How does a binder grip a surface that offers mostly greasy side chains and exposed backbone? This site on the Trm112p-like protein is built from loops and a short stretch of helix. Its nonpolar groups can be covered, but any backbone buried with them gives up hydrogen bonds to water.

Target sequence: MINKDLLEIVACPETLQPLTEADGALIARVNAAIAGRTLTNVGGERVTEPIEGGLLREDGQIVYPIRDGIPVLLVDEGIAVPAA

The starting binder is a nanobody (VHH): EVQLVESGGGLVQPGGSLRLSCAASGRTSSIEIMAWYRQAPGKGRELVAGINTRGVTRYADSVKGRFTISRDNAKNTLYLQMNSLRPEDTAVYYCVAQATYYDSSGYRSGQFVLYWGQGTLVTVSS

Predicted starting complex, target first:
């Protein structure tokens, strides 16, 4: 669980948009795409490990993974949100 | 660690201009975003402007067209040019840095940290 005060301040390193914690449905969709071996990150690398959570960009297009309780706020590690 | 030192605050008349500076020192290569926040008396902190390493900027609606954020990467210095100042711009202005660190392997599991300066007071009054 990410501290709410921190979320009010952190921003997408690419666009400076605010971030919010992704809900469980979004994380499940991302992890299903990872299991299906169909998901690449913004940097072009295949994402092979499920994520425990994520920070969703305000426009809904990118989620930044949370791994080991730590948000990964690097542009190349962003994950395009899979279509519903 | 990163240290941030703001300067340039002061008293200015409405309609006047002021330029704030924020000197960053320490492990500055890890900084992804620098920003200005402000806190007026009795209010919460609010974003004024931010800039990333590629020059992308974001402004609060209340300052668009009047304030310009910029940075000098060679000097690790963040600036805020404030024009057409109004009494409601009166606040303590804080420099903030969002930094991301890689672990010892240099890969993927980087941590992030927020650094704050101590603030510089801007007073806009006739």
């Amino acid at each position: 669980m990410i501290n709410k005060d921190l979320l009010e301040i952190v921003a997408c390193p690419e666009t400076l948009q605010p971030l919010t914690e992704a809900d469980g449905a979004l994380i499940a969709r991302v992890n299903a795409a990872i299991a299906g071996r169909t998901l690449t990150n913004v940097g072009g690398e295949r994402v092979t490990e499920p994520i425990e959570g994520g920070l969703l960009r305000e426009d809904g297009q990118i989620v930044y993974p949370i791994r080991d309780g730590i948000p990964v706020l690097l542009v190349d590690e962003g994950i395009a949100v899979p279509a519903a | 660690e990163v240290q941030l030192v703001e300067s340039g605050g002061g008293l200015v008349q409405p309609g006047g201009s002021l330029r704030l500076s924020c000197a960053a020192s320490g492990r500055t290569s890890s900084i992804e975003i620098m920003a200005w926040y402000r806190q007026a008396p009795g209010k919460g902190r609010e974003l004024v402007a931010g800039i990333n390493t590629r020059g992308v900027t974001r402004y609060a609606d209340s300052v668009k067209g009047r304030f310009t954020i910029s940075r000098d990467n060679a000097k690790n210095t963040l600036y805020l040019q404030m024009n057409s100042l109004r009494p409601e711009d009166t606040a303590v202005y804080y420099c903030v840095a969002q930094a991301t660190y890689y672990d010892s392997s240099g890969y993927r599991s980087g941590q992030f940290v927020l650094y704050w300066g101590q603030g510089t007071l801007v007073t806009v009054s006739s």

Numbering runs sequentially along each chain, not by an antibody scheme, and residues belong to the binder unless marked as the target's. Every structure and every change in binding here is computed, not measured.

At the start, the binder's CDR1 and CDR2 loops meet the target between A11 and P18, while CDR3 reaches mainly target L6 to A11 and I70 to L74. Each candidate adds substitutions to the running best, initially this starting design.

## Candidate 1

Q: True or false: the R108Y variant is predicted to bind less tightly than the running best.

A: False; predicted binding is roughly equal. In CDR3, R108 forms salt bridges with target E45 and E77, whereas tyrosine lies against target V72, L74 and E77. The new packing may offset the lost charge pairing. The substitution is not kept.

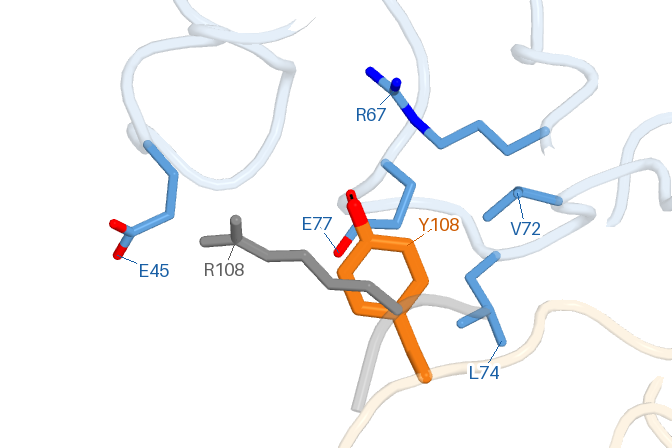
R108Y near target E45, V72, L74 and E77, with the old side chain gray, the new one orange and target residues blue. These views use one predicted model apiece and draw its polar contacts as dashes; the text follows the consensus of the predictions, so the two can differ.

## Candidate 2

Q: Does R58L reduce the binder's predicted affinity?

A: Yes, it reduces it. R58 in CDR2 hydrogen-bonds to the backbone of target L16 and rests against target L16 and P18. The variant cannot be placed reliably, but leucine's side chain has no hydrogen-bond donor, which may explain the loss.

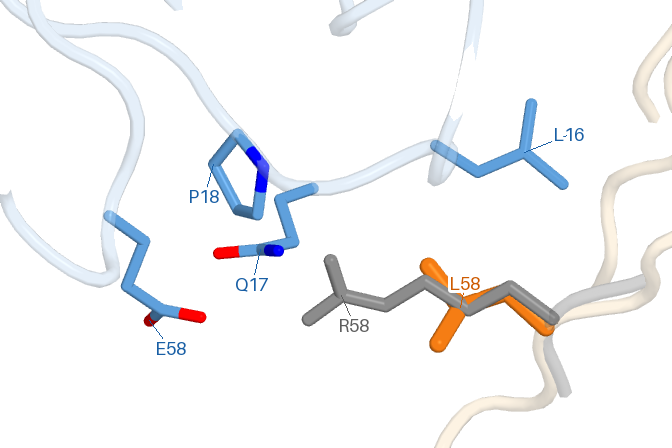
R58L near target L16, Q17 and P18.

## Candidate 3

Q: Is R58V/R108Y positive, negative or null for predicted affinity?

A: Negative, most likely, and its binding geometry is uncertain. Since R108Y alone makes little difference, suspicion falls on valine, which, like leucine, lacks arginine's reach and hydrogen bonding. The starting design remains the running best.

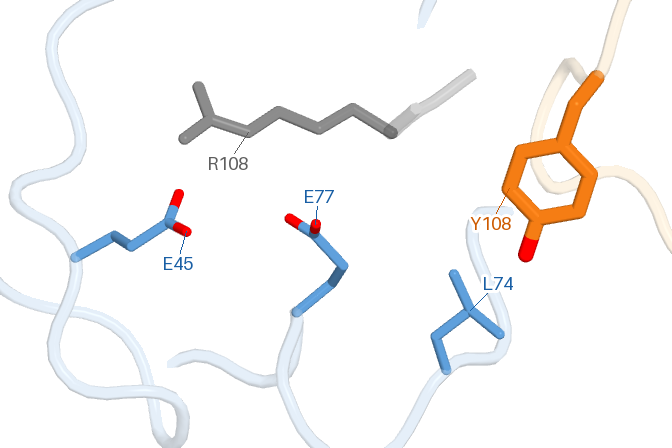
R108Y, laid onto the earlier design's pose, near target E45, L74 and E77.

## Candidate 4

Q: Were the binder to carry Q111G, how would it fare against the running best?

A: Likely better, by prediction. Q111 in CDR3 leans on target I70, while glycine only grazes target I70 and P71. The contacts do not explain the gain; perhaps glycine's backbone freedom lets the loop settle more comfortably. Q111G is carried forward.

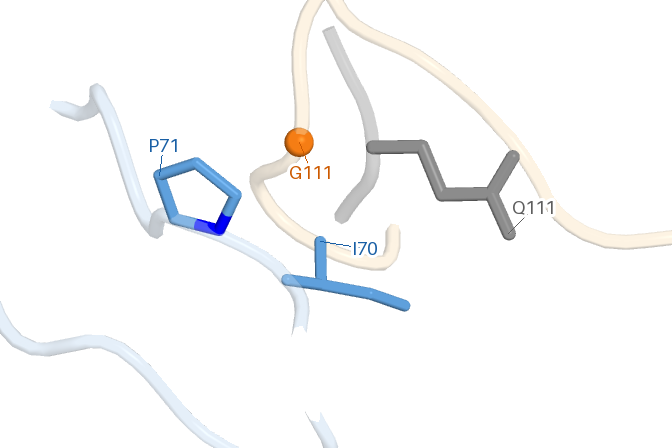
Q111G beside target I70 and P71.

## Candidate 5

Q: How does G110R affect this binder in the model?

A: It probably matches the running best. G110 in CDR3 skims target P71 through L74; arginine adds packing on target V72 and a salt bridge to target E77. The cost of ordering and dehydrating a long, charged side chain may cancel those gains. Glycine stays.

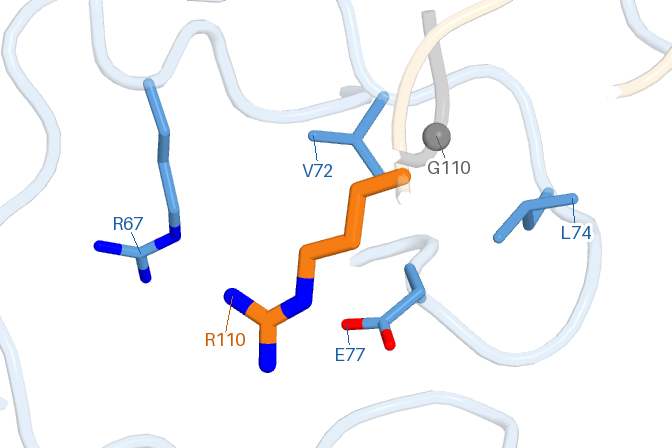
G110R near target R67, V72, L74 and E77.

## Candidate 6

Q: Should Q98W/G110K be considered a downgrade from the running best?

A: Yes, a large predicted downgrade, with no dependable pose. Q98 in CDR3 touches target V10 and hydrogen-bonds to the backbone of target A11, a fit that tryptophan may be unable to copy. The tolerance for arginine at 110 makes lysine the weaker suspect, though neither substitution is isolated.

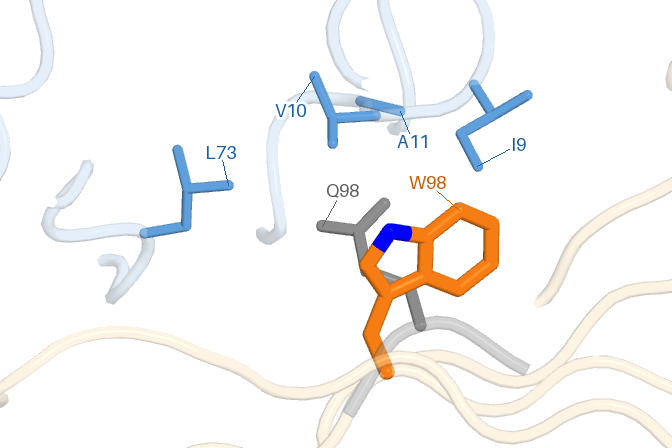
Q98W among target I9, V10, A11 and L73.

## Candidate 7

Q: True or false: with G111 in place, R108Y weakens predicted binding.

A: False; the two designs are expected to bind about equally. In the running best, R108 now lies against target L74 instead of forming its earlier salt bridges. Tyrosine covers the same leucine, apparently no better than arginine's hydrocarbon stem, and is not adopted.

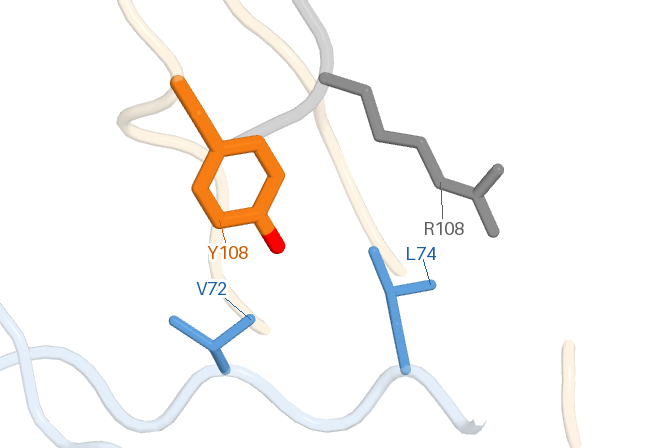
R108Y near target V72 and L74, with the old binder laid onto the new pose.

## Candidate 8

Q: Does I33E/R108H reduce computed affinity?

A: Yes, sharply, and the model finds no trustworthy arrangement. I33 in CDR1 normally nestles among target A11, P13 and L16, while R108 meets target L74. Burying glutamate's charge in that nonpolar patch is the likelier problem, although histidine may contribute.

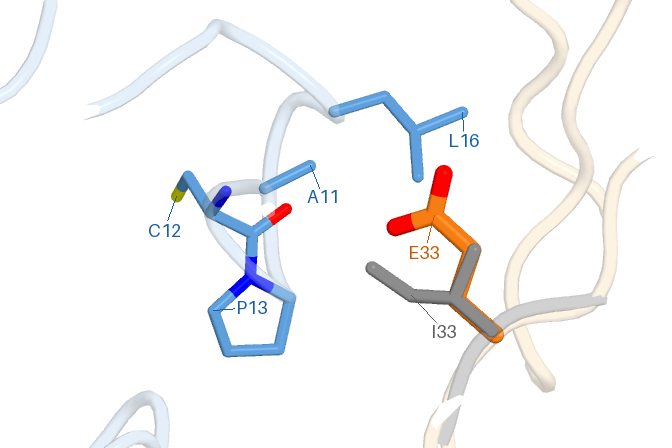
I33E, laid onto the earlier design's pose, near target A11, P13 and L16.

## Candidate 9

Q: How does Q98V rate for predicted affinity: positive, negative or null?

A: Strongly negative, most likely. There is no reliable pose to inspect, but this single substitution shows that position 98 matters. Valine might seem a natural partner for target V10, yet its side chain cannot hydrogen-bond to the backbone of target A11. Even a greasy site can need a polar partner.

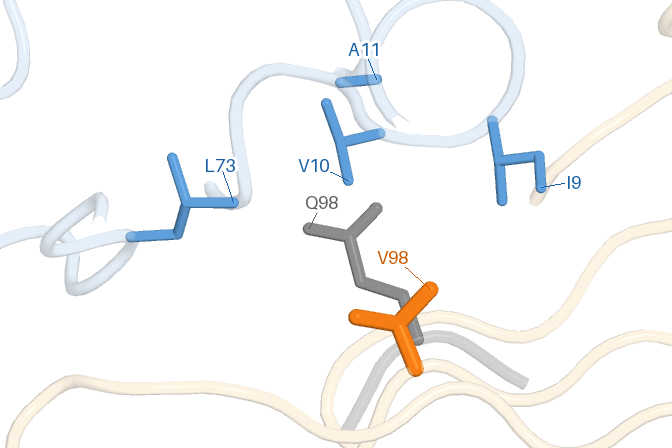
Q98V among target I9, V10, A11 and L73.

## Candidate 10

Q: Were the binder to carry G111S, how would it fare?

A: Likely worse than the running best, the model says. Glycine brushes target I70 and P71, and serine brushes only I70, a difference too faint to explain much. With both serine and glutamine trailing glycine, the loop may prefer a shape that side chains hinder.

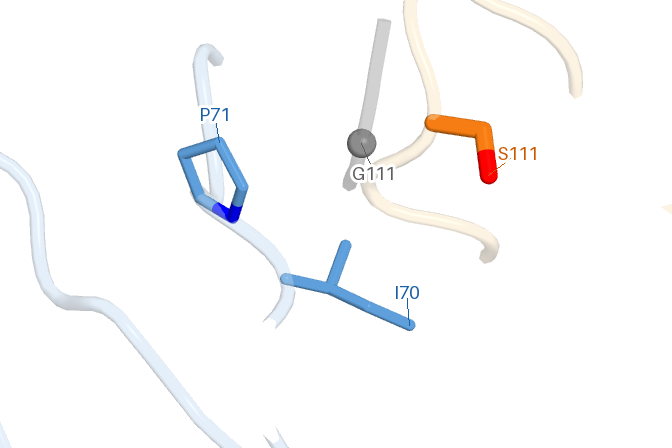
G111S beside target I70 and P71.

## Candidate 11

Q: How does E32Q/Q98H compare with the running best in the model?

A: It probably underperforms by a wide margin. In CDR1, E32 lightly touches target P13 and L74, whereas glutamine makes no lasting contact. H98 still meets target V10 but lacks the hydrogen bond to target A11, and L114 loses its own contact with target V10. The missing bond is a plausible cause, consistent with the tryptophan and valine variants, though E32Q may share the blame.

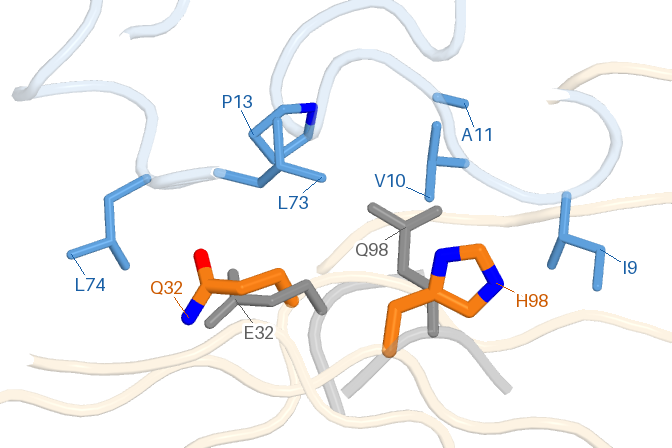
Q98H and E32Q near target V10, A11, P13 and L74.

## Candidate 12

Q: Is V56I/R108K a downgrade from the running best?

A: No, it is predicted to be essentially a lateral move. Valine and isoleucine at CDR2 position 56 both just reach target E14, T15 and L16, so the extra carbon seems to find little to cover. Lysine touches target L74 more lightly than arginine does. Neither is kept.

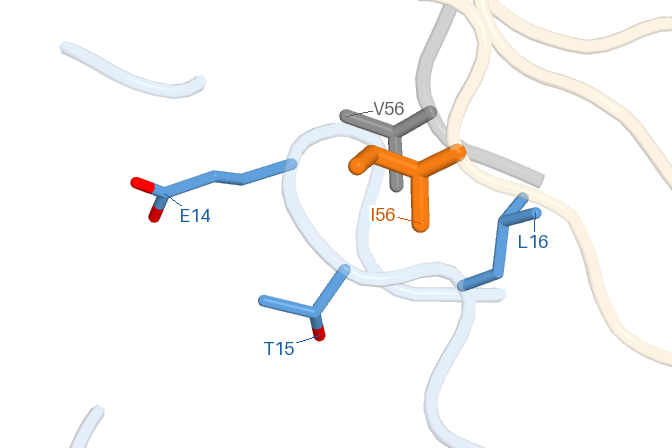
V56I beside target E14, T15 and L16.

## Candidate 13

Q: True or false: with R108K alone, the binder is predicted to hold the target less tightly.

A: False; modelled binding is about the same. Lysine rests on target L74 as arginine does, with the same charge and a similar stem. Tyrosine also serves here, so the position appears permissive. The running best still carries only Q111G.

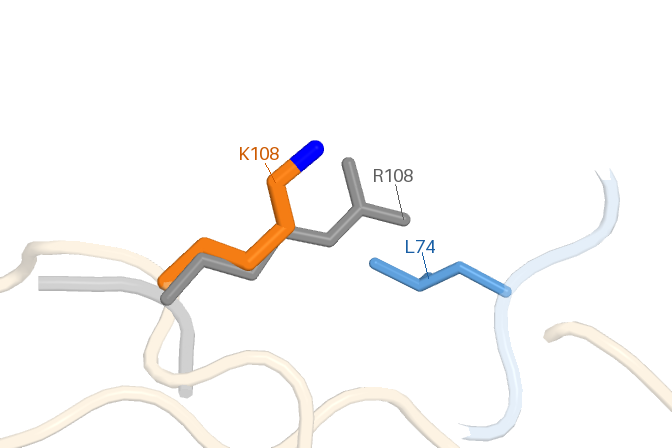
R108K beside target L74.

## Candidate 14

Q: Does N52D/L114F lower the expected affinity?

A: Yes, greatly, and no convincing pose emerges. N52 in CDR2 hydrogen-bonds to the backbone of target P13 and E14, and L114 in CDR3 fits against target L6, I9 and V10. Aspartate swaps a hydrogen-bond donor for a negative charge, while phenylalanine may crowd the target's helix. Either or both could be responsible.

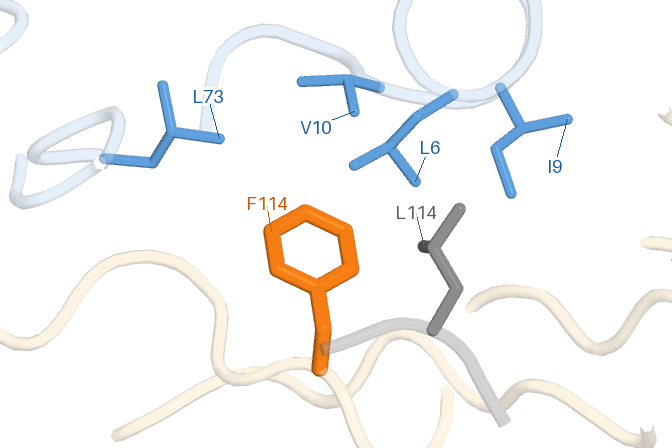
L114F among target L6, I9, V10 and L73.

## Candidate 15

Q: Is S109P/G110R positive, negative or null for predicted affinity?

A: Positive, most likely. S109 in CDR3 has no stable contact, but proline settles against target V72. Position 110 goes from skimming target P71 through L74 to grazing target I70. Elsewhere, E32 and Y102 gain packing on target L74, R108 leaves that leucine for a salt bridge with target E49, and Q98 loses its packing on target V10.

Proline restricts the backbone and may reshape the loop. G110R alone changes little, which points to proline or to the combination. Both are carried forward.

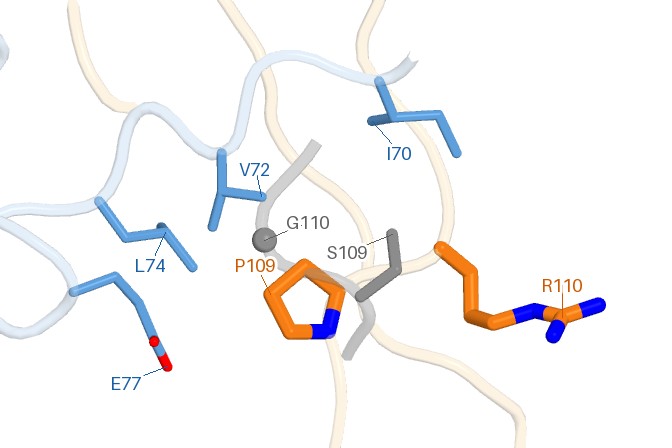
S109P and G110R near target I70, V72, L74 and E77, with the old binder laid onto the new pose.

## Candidate 16

Q: Were the binder to carry T100H/F112L, how would it fare?

A: Likely better than the running best, as computed. Both positions lie in CDR3. T100 at this stage contacts only target L74, whereas histidine spreads over target V72, L73 and L74 and hydrogen-bonds to the L73 backbone. Leucine at 112 keeps phenylalanine's contacts with target V10, P71 and L73 but gives up target L6. Q98 regains target V10, while V56 and Y102 lose their packing on target T15 and L74, respectively.

Histidine's flat, polar ring plausibly suits a loop offering both nonpolar side chains and free backbone, but the credit belongs to the pair. Both join the running best.

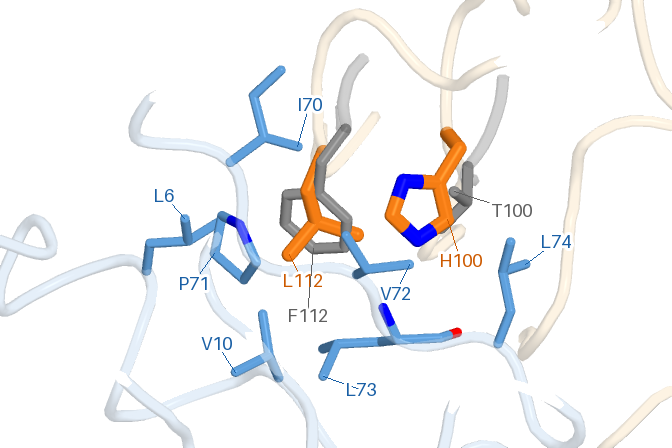
T100H and F112L near target L6, V10 and P71 through L74.

## Candidate 17

Q: How does P109S/L114R affect this binder in the model?

A: It probably falls far short of the running best, and its placement is unresolved. P109 by now only skirts target I70, V72 and L74, but serine could loosen the loop. Arginine brings a charge to where L114 covers the nonpolar target L6, I9 and V10. The two effects cannot be separated.

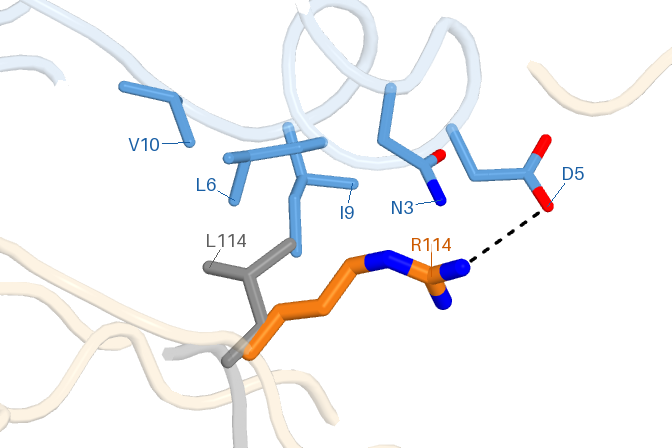
L114R near target D5, L6, I9 and V10.

## Candidate 18

Q: Should R108S/L112K count as a downgrade?

A: Yes, a severe one by prediction, with no credible pose. R108 has no persistent target contact in the running best, whereas L112 sits among target V10, P71 and L73. Lysine's charge in that greasy cluster is therefore the more plausible cause, though it is not tested alone.

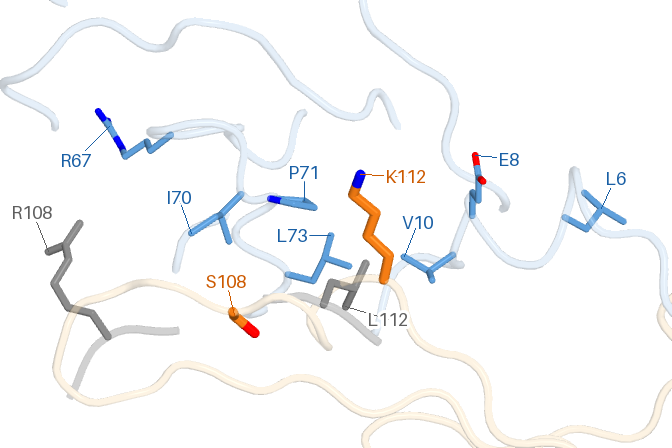
L112K and R108S with target V10, R67, P71 and L73.

## Candidate 19

Q: True or false: the I33M/Y102G variant is predicted to bind less tightly than the running best.

A: True, far less tightly. I33 contacts target A11, P13 and L16, but methionine retains only L16. Glycine at CDR3 position 102 loses tyrosine's light touch on target L74. A new hydrogen bond from framework Y37 to the backbone of target I9 does not compensate. Poorer packing at 33, a floppier CDR3 or both may be at fault, and neither substitution is kept.

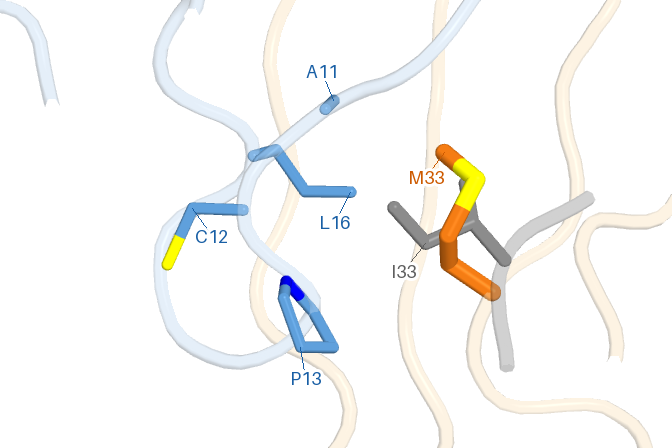
I33M among target A11, C12, P13 and L16.

## What this target wants

The best design overall is candidate 16, which carries T100H/S109P/G110R/Q111G/F112L. It is predicted to bind far better than the start, and its interface is modelled with confidence.

Its sequence: EVQLVESGGGLVQPGGSLRLSCAASGRTSSIEIMAWYRQAPGKGRELVAGINTRGVTRYADSVKGRFTISRDNAKNTLYLQMNSLRPEDTAVYYCVAQAHYYDSSGYRPRGLVLYWGQGTLVTVSS

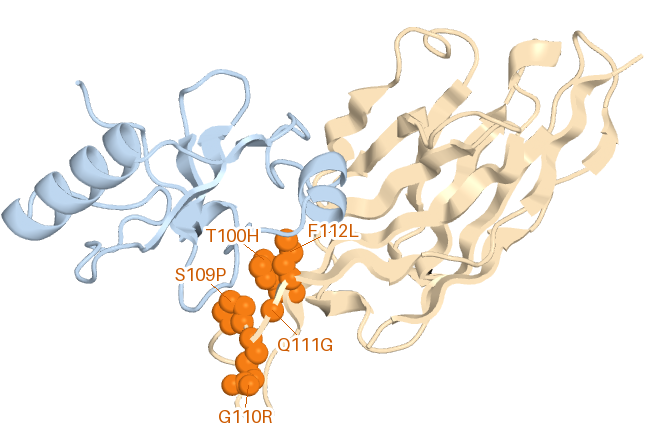
The whole final complex, with the target pale blue, the binder pale orange and side chains that differ from the start as orange spheres.

The predictions favor nonpolar side chains over the target's greasy patches: I33 on target A11, P13 and L16; L112 on target V10, P71 and L73; and L114 on target L6, I9 and V10. Framework Y37 and W116 add cover for target I9, and E32 rests on target P13 and L74.

They also favor polar partners for the target's backbone: N52 for target P13 and E14, R58 for target L16, Q98 for target A11 and H100 for target L73. Single substitutions support R58 and Q98 most directly. Within CDR3, glycine at 111 and the P109/R110 pair are preferred, probably for loop shape, while position 108 accepts several side chains.

The predictions argue against removing those backbone partners, adding a side chain at 111 and, on the evidence of paired substitutions, placing charge at 33, 112 or 114. An extra salt bridge alone brings no clear predicted gain; the favored binder combines close nonpolar packing with hydrogen bonds to the backbone it covers.